# Shaping a nanobody against a bacterial mRNA interferase

Our target is a bacterial mRNA interferase, an enzyme that cleaves messenger RNA. The site we are looking at spans several strands and their neighboring loops, mixing hydrophobic side chains, charged groups and exposed backbone.

The target sequence: MAEIEIWRGDIVLVDLSGALGGEKKNDASIGARPCVVVQNDGGNRASPLTIVAPLNDAKQYKGYPTQVQVTPQDGVQKDCIVDCGHLRNIDRDARIQKWLGRLSAAAMTRVNEALKASLGL

The starting nanobody: QVQLVESGGGLVQPGGSLRLSCAASRSILDFAMAGWYRQAPGKERESVASHFSDGGPFYADSVKGRFTISRDNAKNTVYLQMNSLKPEDTAVYYCTTFDEEEMKNSWGQGTQVTVSS

Backbone model:
Amino acid sequence: MAEIEIWRGDIVLVDLSGALGGEKKNDASIGARPCVVVQNDGGNRASPLTIVAPLNDAKQYKGYPTQVQVTPQDGVQKDCIVDCGHLRNIDRDARIQKWLGRLSAAAMTRVNEALKASLGL
Amino acid sequence: QVQLVESGGGLVQPGGSLRLSCAASRSILDFAMAGWYRQAPGKERESVASHFSDGGPFYADSVKGRFTISRDNAKNTVYLQMNSLKPEDTAVYYCTTFDEEEMKNSWGQGTQVTVSS
Repeated sequence: MAEIEIWRGDIVLVDLSGALGGEKKNDASIGARPCVVVQNDGGNRASPLTIVAPLNDAKQYKGYPTQVQVTPQDGVQKDCIVDCGHLRNIDRDARIQKWLGRLSAAAMTRVNEALKASLGL
Repeated sequence: QVQLVESGGGLVQPGGSLRLSCAASRSILDFAMAGWYRQAPGKERESVASHFSDGGPFYADSVKGRFTISRDNAKNTVYLQMNSLKPEDTAVYYCTTFDEEEMKNSWGQGTQVTVSS
């Protein structure tokens, strides 16, 4: 049983090391990074897996509809980007190391639009 | 920017113990996370243990109960106490930090741990 209960919109520290299945091997510089939980809460209760979008440095903003700019007023520690273009399906107990906070409802509304763009919906 | 230097690796028999040290070039309190990863030959680098500025540590399932992460803030050093070592623990162990300002991990050069009879 997972020690960290997760909910959609949570910000969690996730070990993003290693490749899954046929993915390319990750660069050695990739390790634990903050991510936003984007999987619905029914799935979060029923499955050992969840889906996350990583947080990236604000300087990586390119204006893509899959990128969401967020600020400390949204619950992050500094200006950064929720990268809905690079979603990860992860094992909760194996990869989530710490709960960091929660995105504001306003930010999650923008994340929902970025997810629609990312997934062609 | 931050330099991380690991030490304490070596050759040890199964069931033995080692203590790894990671000296940081600046205050370890400046990082949200400081921890240890490892990479065995032909395998991908994997998380072993993480120490946080607040809250309790994280351990990979494969090392829970055998490994303990700790820190000495005055010496800017993170430790990994490894007990009941198994051949499966053989790997290069890397010290790592996460810097929230750069949104980036930093890594040491690694220290070899070999568990062999």

Every structure and binding outcome here comes from a model, and none has been measured. Residues are numbered sequentially along each chain, without an antibody numbering scheme. Mutations are always in the binder, and each variant is built from, and compared with, the best design so far.

## CDR2 and the CDR3 backbone contacts

We begin with F52→Y in CDR2, and predicted binding is greatly reduced. The phenylalanine rests against the target's L13, Q97 and K98, whereas with tyrosine the model cannot place the binder reliably. Perhaps the added hydroxyl has no room or no partner there.

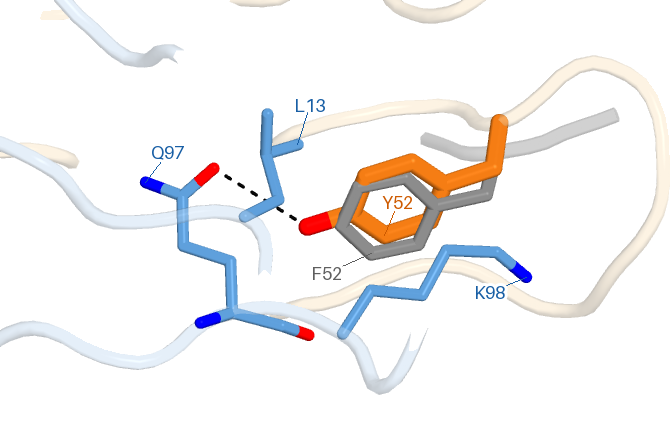
F52→Y near target L13, Q97 and K98, with the old side chain gray, the new one orange and target residues blue. Here and below, any dashes link polar atoms that lie close in one sampled model; the discussion ignores those that don't recur across predictions.

With D54→E, also in CDR2, predicted binding is essentially unchanged. Aspartate makes a salt bridge and a backbone hydrogen bond with target K98. The longer glutamate keeps only the backbone bond, which suggests the salt bridge is dispensable. We keep D54.

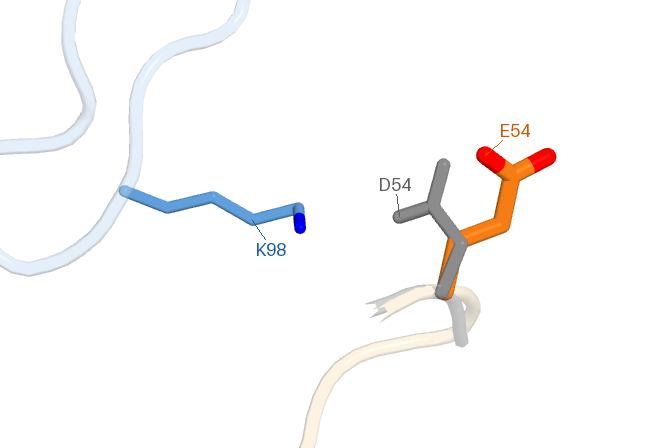
D54→E beside target K98.

The CDR3 pair K104→E and N105→L is far inferior by the score. Binder K104 only grazes target R33, but N105 hydrogen-bonds to the backbone of target G31 and A32. The variant has no dependable docking. Leucine's side chain cannot make those bonds, a plausible cause, although the charge reversal may contribute.

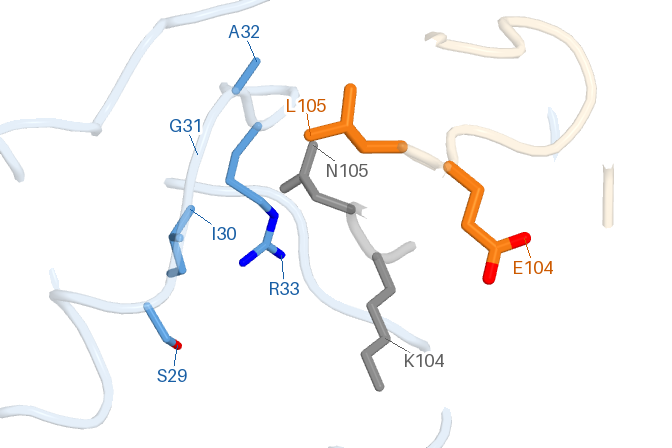
K104→E and N105→L by the target stretch from S29 to R33.

Back in CDR2, F58→T sharply reduces predicted binding. The phenylalanine lies against target Q97, and with threonine the model settles on no convincing complex. A short, branched side chain probably cannot cover the same surface.

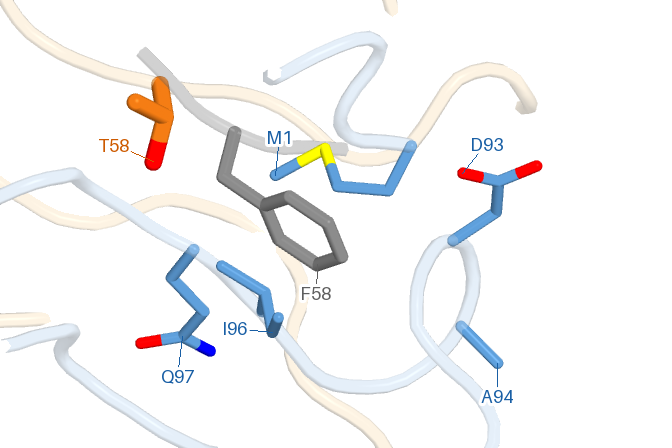
F58→T near target D93, A94, I96 and Q97.

At the same position, F58→W improves predicted binding. Tryptophan also lies against target Q97, while the binder's framework Y37 loses its contact with target G31. No new partner appears, so the gain may come from a broader ring covering the glutamine. W58 joins the best design so far.

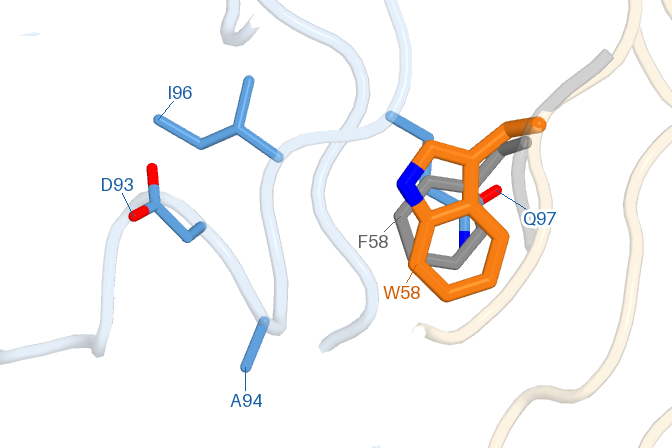
F58→W near target D93, A94, I96 and Q97.

Combining S50→P in CDR2 with E101→Q in CDR3 gives a variant that is much inferior by the score. Binder S50 hydrogen-bonds to target Q97, while E101 only brushes target K78 in this model. The variant cannot be positioned with confidence. Proline removes a hydroxyl and constrains the backbone, but we cannot separate its effect from the glutamine's.

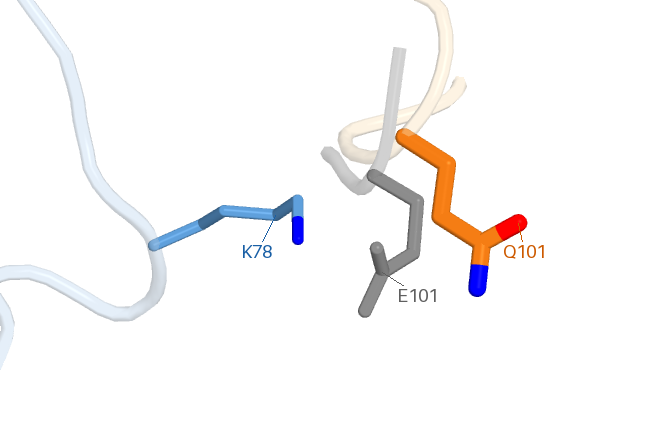
E101→Q near target K78, with the variant laid onto the earlier design's pose.

S50→A, on its own, reduces predicted binding. The hydrogen bond to target Q97 gives way to a faint contact, and a new bond from binder W58 to the backbone of target I96 does not make up for it. That points to a useful role for the serine hydroxyl.

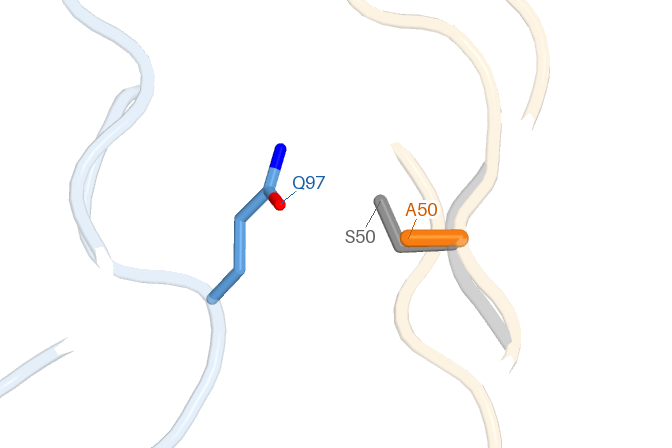
S50→A beside target Q97.

## CDR1, CDR3 and the surface around target P34

In CDR1, A32→L is superior by the score. The binder's alanine has no persistent partner, but leucine reaches target L100, presumably burying hydrophobic surface. Binder Y37 also regains target G31, while D54 loses its backbone bond to target K98. We carry L32 forward alongside W58.

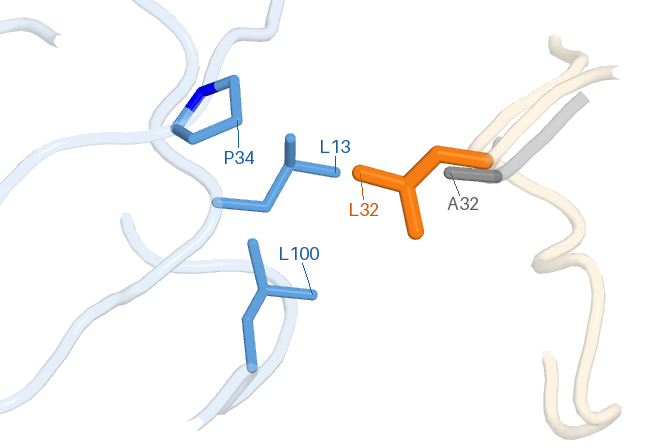
A32→L near target L13, P34 and L100.

When W58→T is paired with E100→Y in CDR3, predicted binding is greatly reduced. Tyrosine extends the glutamate's contact with target Q77 to P34 and K78, and hydrogen-bonds to the Q77 backbone. Threonine, though, scarcely reaches target Q97, and binder S50 loses its bond to that residue. Given the earlier result with threonine alone, position 58 is the likelier cause.

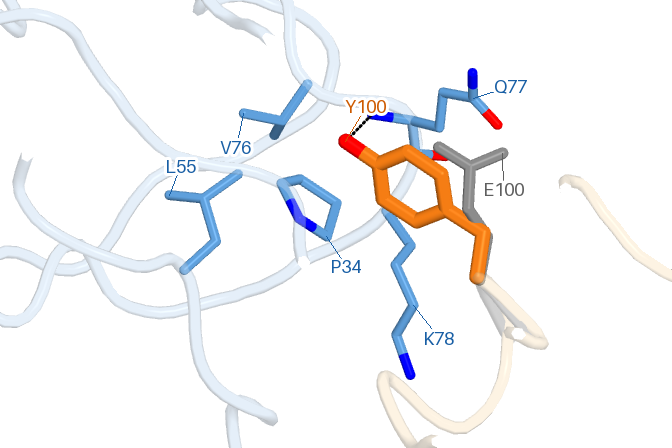
E100→Y near target P34, L55, Q77 and K78.

E101→D leaves predicted binding about unchanged. Glutamate is only just in contact with target K78, and aspartate forms a backbone hydrogen bond to it. The charge is conserved, and the extra bond brings no evident benefit, so E101 stays.

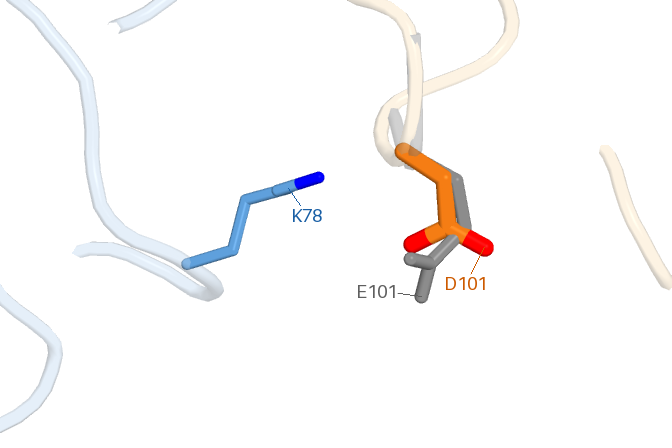
E101→D beside target K78.

Together, P57→T in CDR2 and E100→W improve predicted binding. Neither residue at binder position 57 engages the target consistently. Tryptophan keeps the glutamate's contact with target Q77 and adds P34 and L55, nonpolar partners that suit a large ring. Elsewhere, binder S47 loses touch with target D15, and N105 loses a bond to target R33. We cannot divide the credit, and both mutations enter the best design so far.

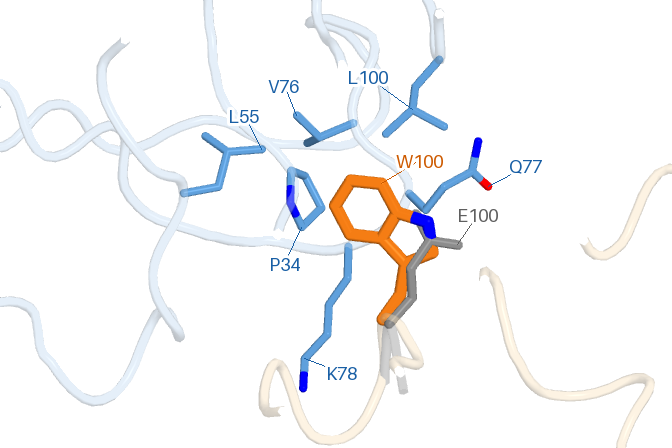
E100→W near target P34, L55 and Q77.

On this new background, E101→D again leaves predicted binding practically unchanged. Here glutamate has both a salt bridge and a backbone hydrogen bond with target K78, and aspartate retains only the latter. This salt bridge also seems to matter little, and we keep glutamate.

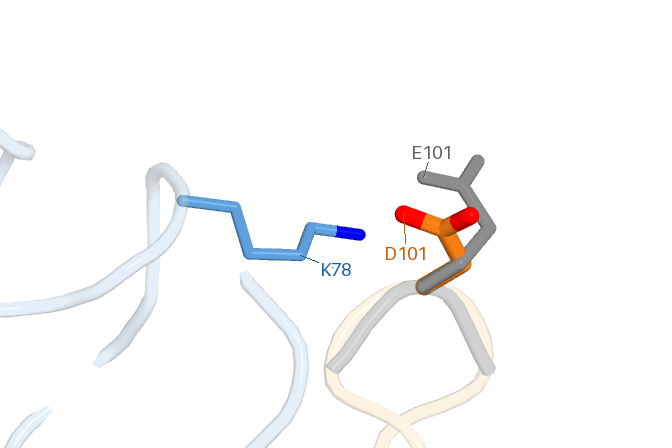
E101→D next to target K78.

The variant with L32→P and the CDR3 mutation F98→L is inferior by the score. Proline gives up the contact with target L100. Leucine still meets target P34 but loses R33, which the phenylalanine also covers. Binder W100 lets go of target L55, although M103 gains target P34 and C80. Either smaller side chain could be responsible.

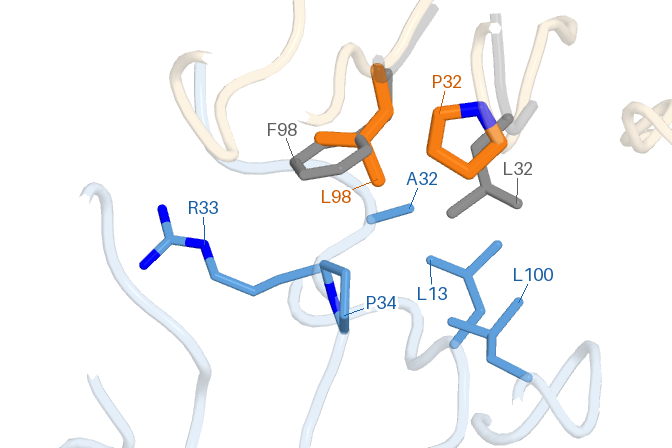
L32→P and F98→L among target L13, R33, P34 and L100.

## The rim and the contacts around target Q97

With S53→R in CDR2, predicted binding is effectively unchanged. Neither side chain finds a lasting partner, though binder S47 regains contact with target D15. The new charge probably sits too far from the target to matter, and S53 remains.

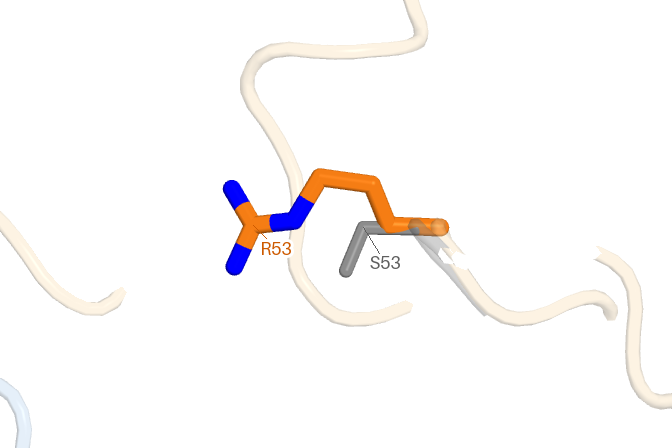
S53→R, with no target residue close enough to be drawn.

Next come L29→S in CDR1 and W100→E, with predicted binding roughly unchanged. Binder position 29 has no regular contact either way. Glutamate keeps target Q77 but loses P34 and L55, while binder N105 trades its bond to target G31 for one to R33. So the tryptophan may not explain the earlier gain by itself, or the serine may offset its loss. We retain L29 and W100.

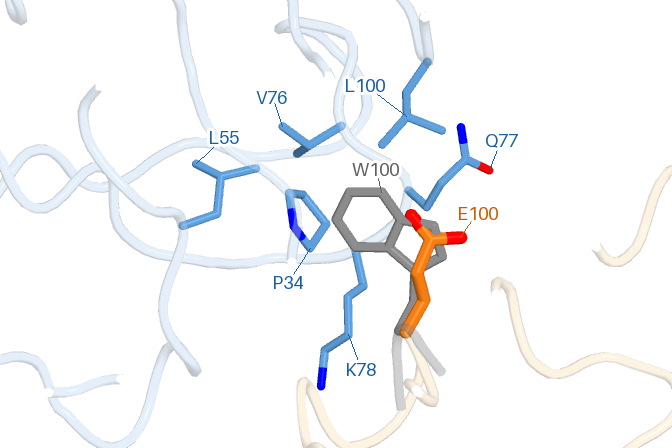
W100→E near target P34, L55 and Q77.

F52→P reduces predicted binding. Proline touches target K98 but gives up L13 and Q97, and new contacts from binder L32, M33 and S47 do not compensate. Taken with the tyrosine result, this suggests a spot fitted to a plain aromatic ring.

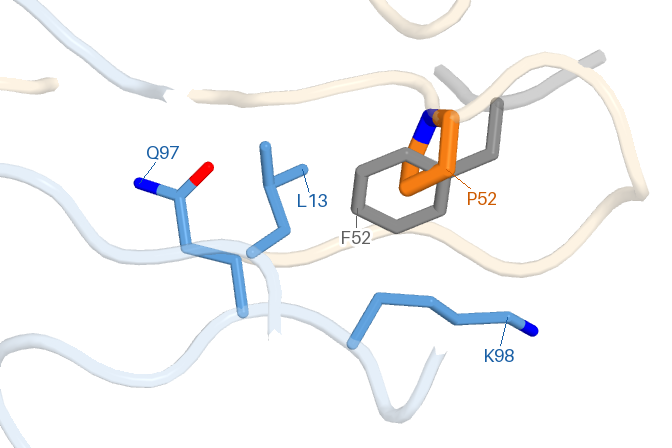
F52→P near target L13, Q97 and K98.

For L32→V, predicted binding is about unchanged. Valine preserves the contact with target L100 and adds L13, while binder M33 picks up target A32. Either aliphatic side chain appears to serve, and we stay with leucine.

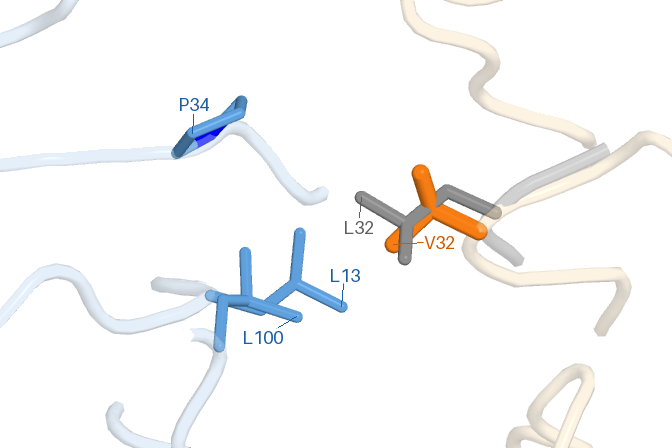
L32→V near target L13, P34 and L100.

W58→R together with N105→H is inferior by the score. Arginine still lies against target Q97 and adds hydrogen bonds to the backbone of target D93 and I96. Histidine keeps the asparagine's bond to target A32 but loses the one to G31. That lost bond or the missing aromatic ring could outweigh the additions, and this pair cannot tell us which.

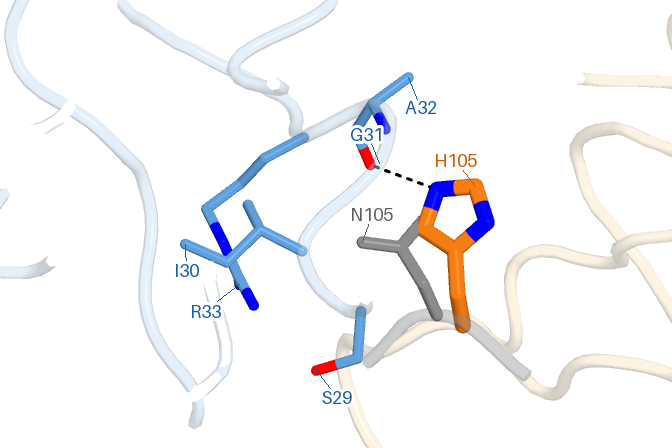
N105→H by the target stretch from S29 to R33.

## What this surface asks of a binder

The best design overall carries A32→L, P57→T, F58→W and E100→W, and is far superior to the start by the score, with a confidently modelled interface.

Its sequence: QVQLVESGGGLVQPGGSLRLSCAASRSILDFLMAGWYRQAPGKERESVASHFSDGGTWYADSVKGRFTISRDNAKNTVYLQMNSLKPEDTAVYYCTTFDWEEMKNSWGQGTQVTVSS

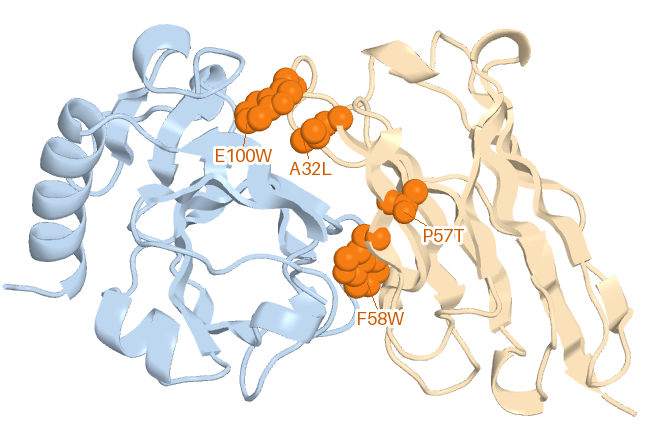
The final complex, with the target pale blue, the binder pale orange and side chains that differ from the start as orange spheres.

The predictions favor a binder that surrounds target Q97, with phenylalanine at 52, a serine hydroxyl at 50 and an aromatic ring, preferably tryptophan, at 58. Leucine or valine at binder position 32 suits target L100.

In CDR3, the favored design keeps F98 against target R33 and P34, and N105 bonded to the backbone of target G31 and A32, though both were changed only alongside other mutations. Binder W100 covers target P34 and L55, but its own contribution is uncertain. Binder M33, Y37, S47, M103 and W107 complete the interface and remain untested.

The predictions argue against tyrosine or proline at binder position 52, threonine at 58 and alanine at 50. They are largely indifferent to which acid sits at 54 or 101, and to arginine at 53. On this target, they favor well-fitted hydrophobic side chains and the existing hydrogen bond from S50, while extra polar contacts offer no assurance of a better design.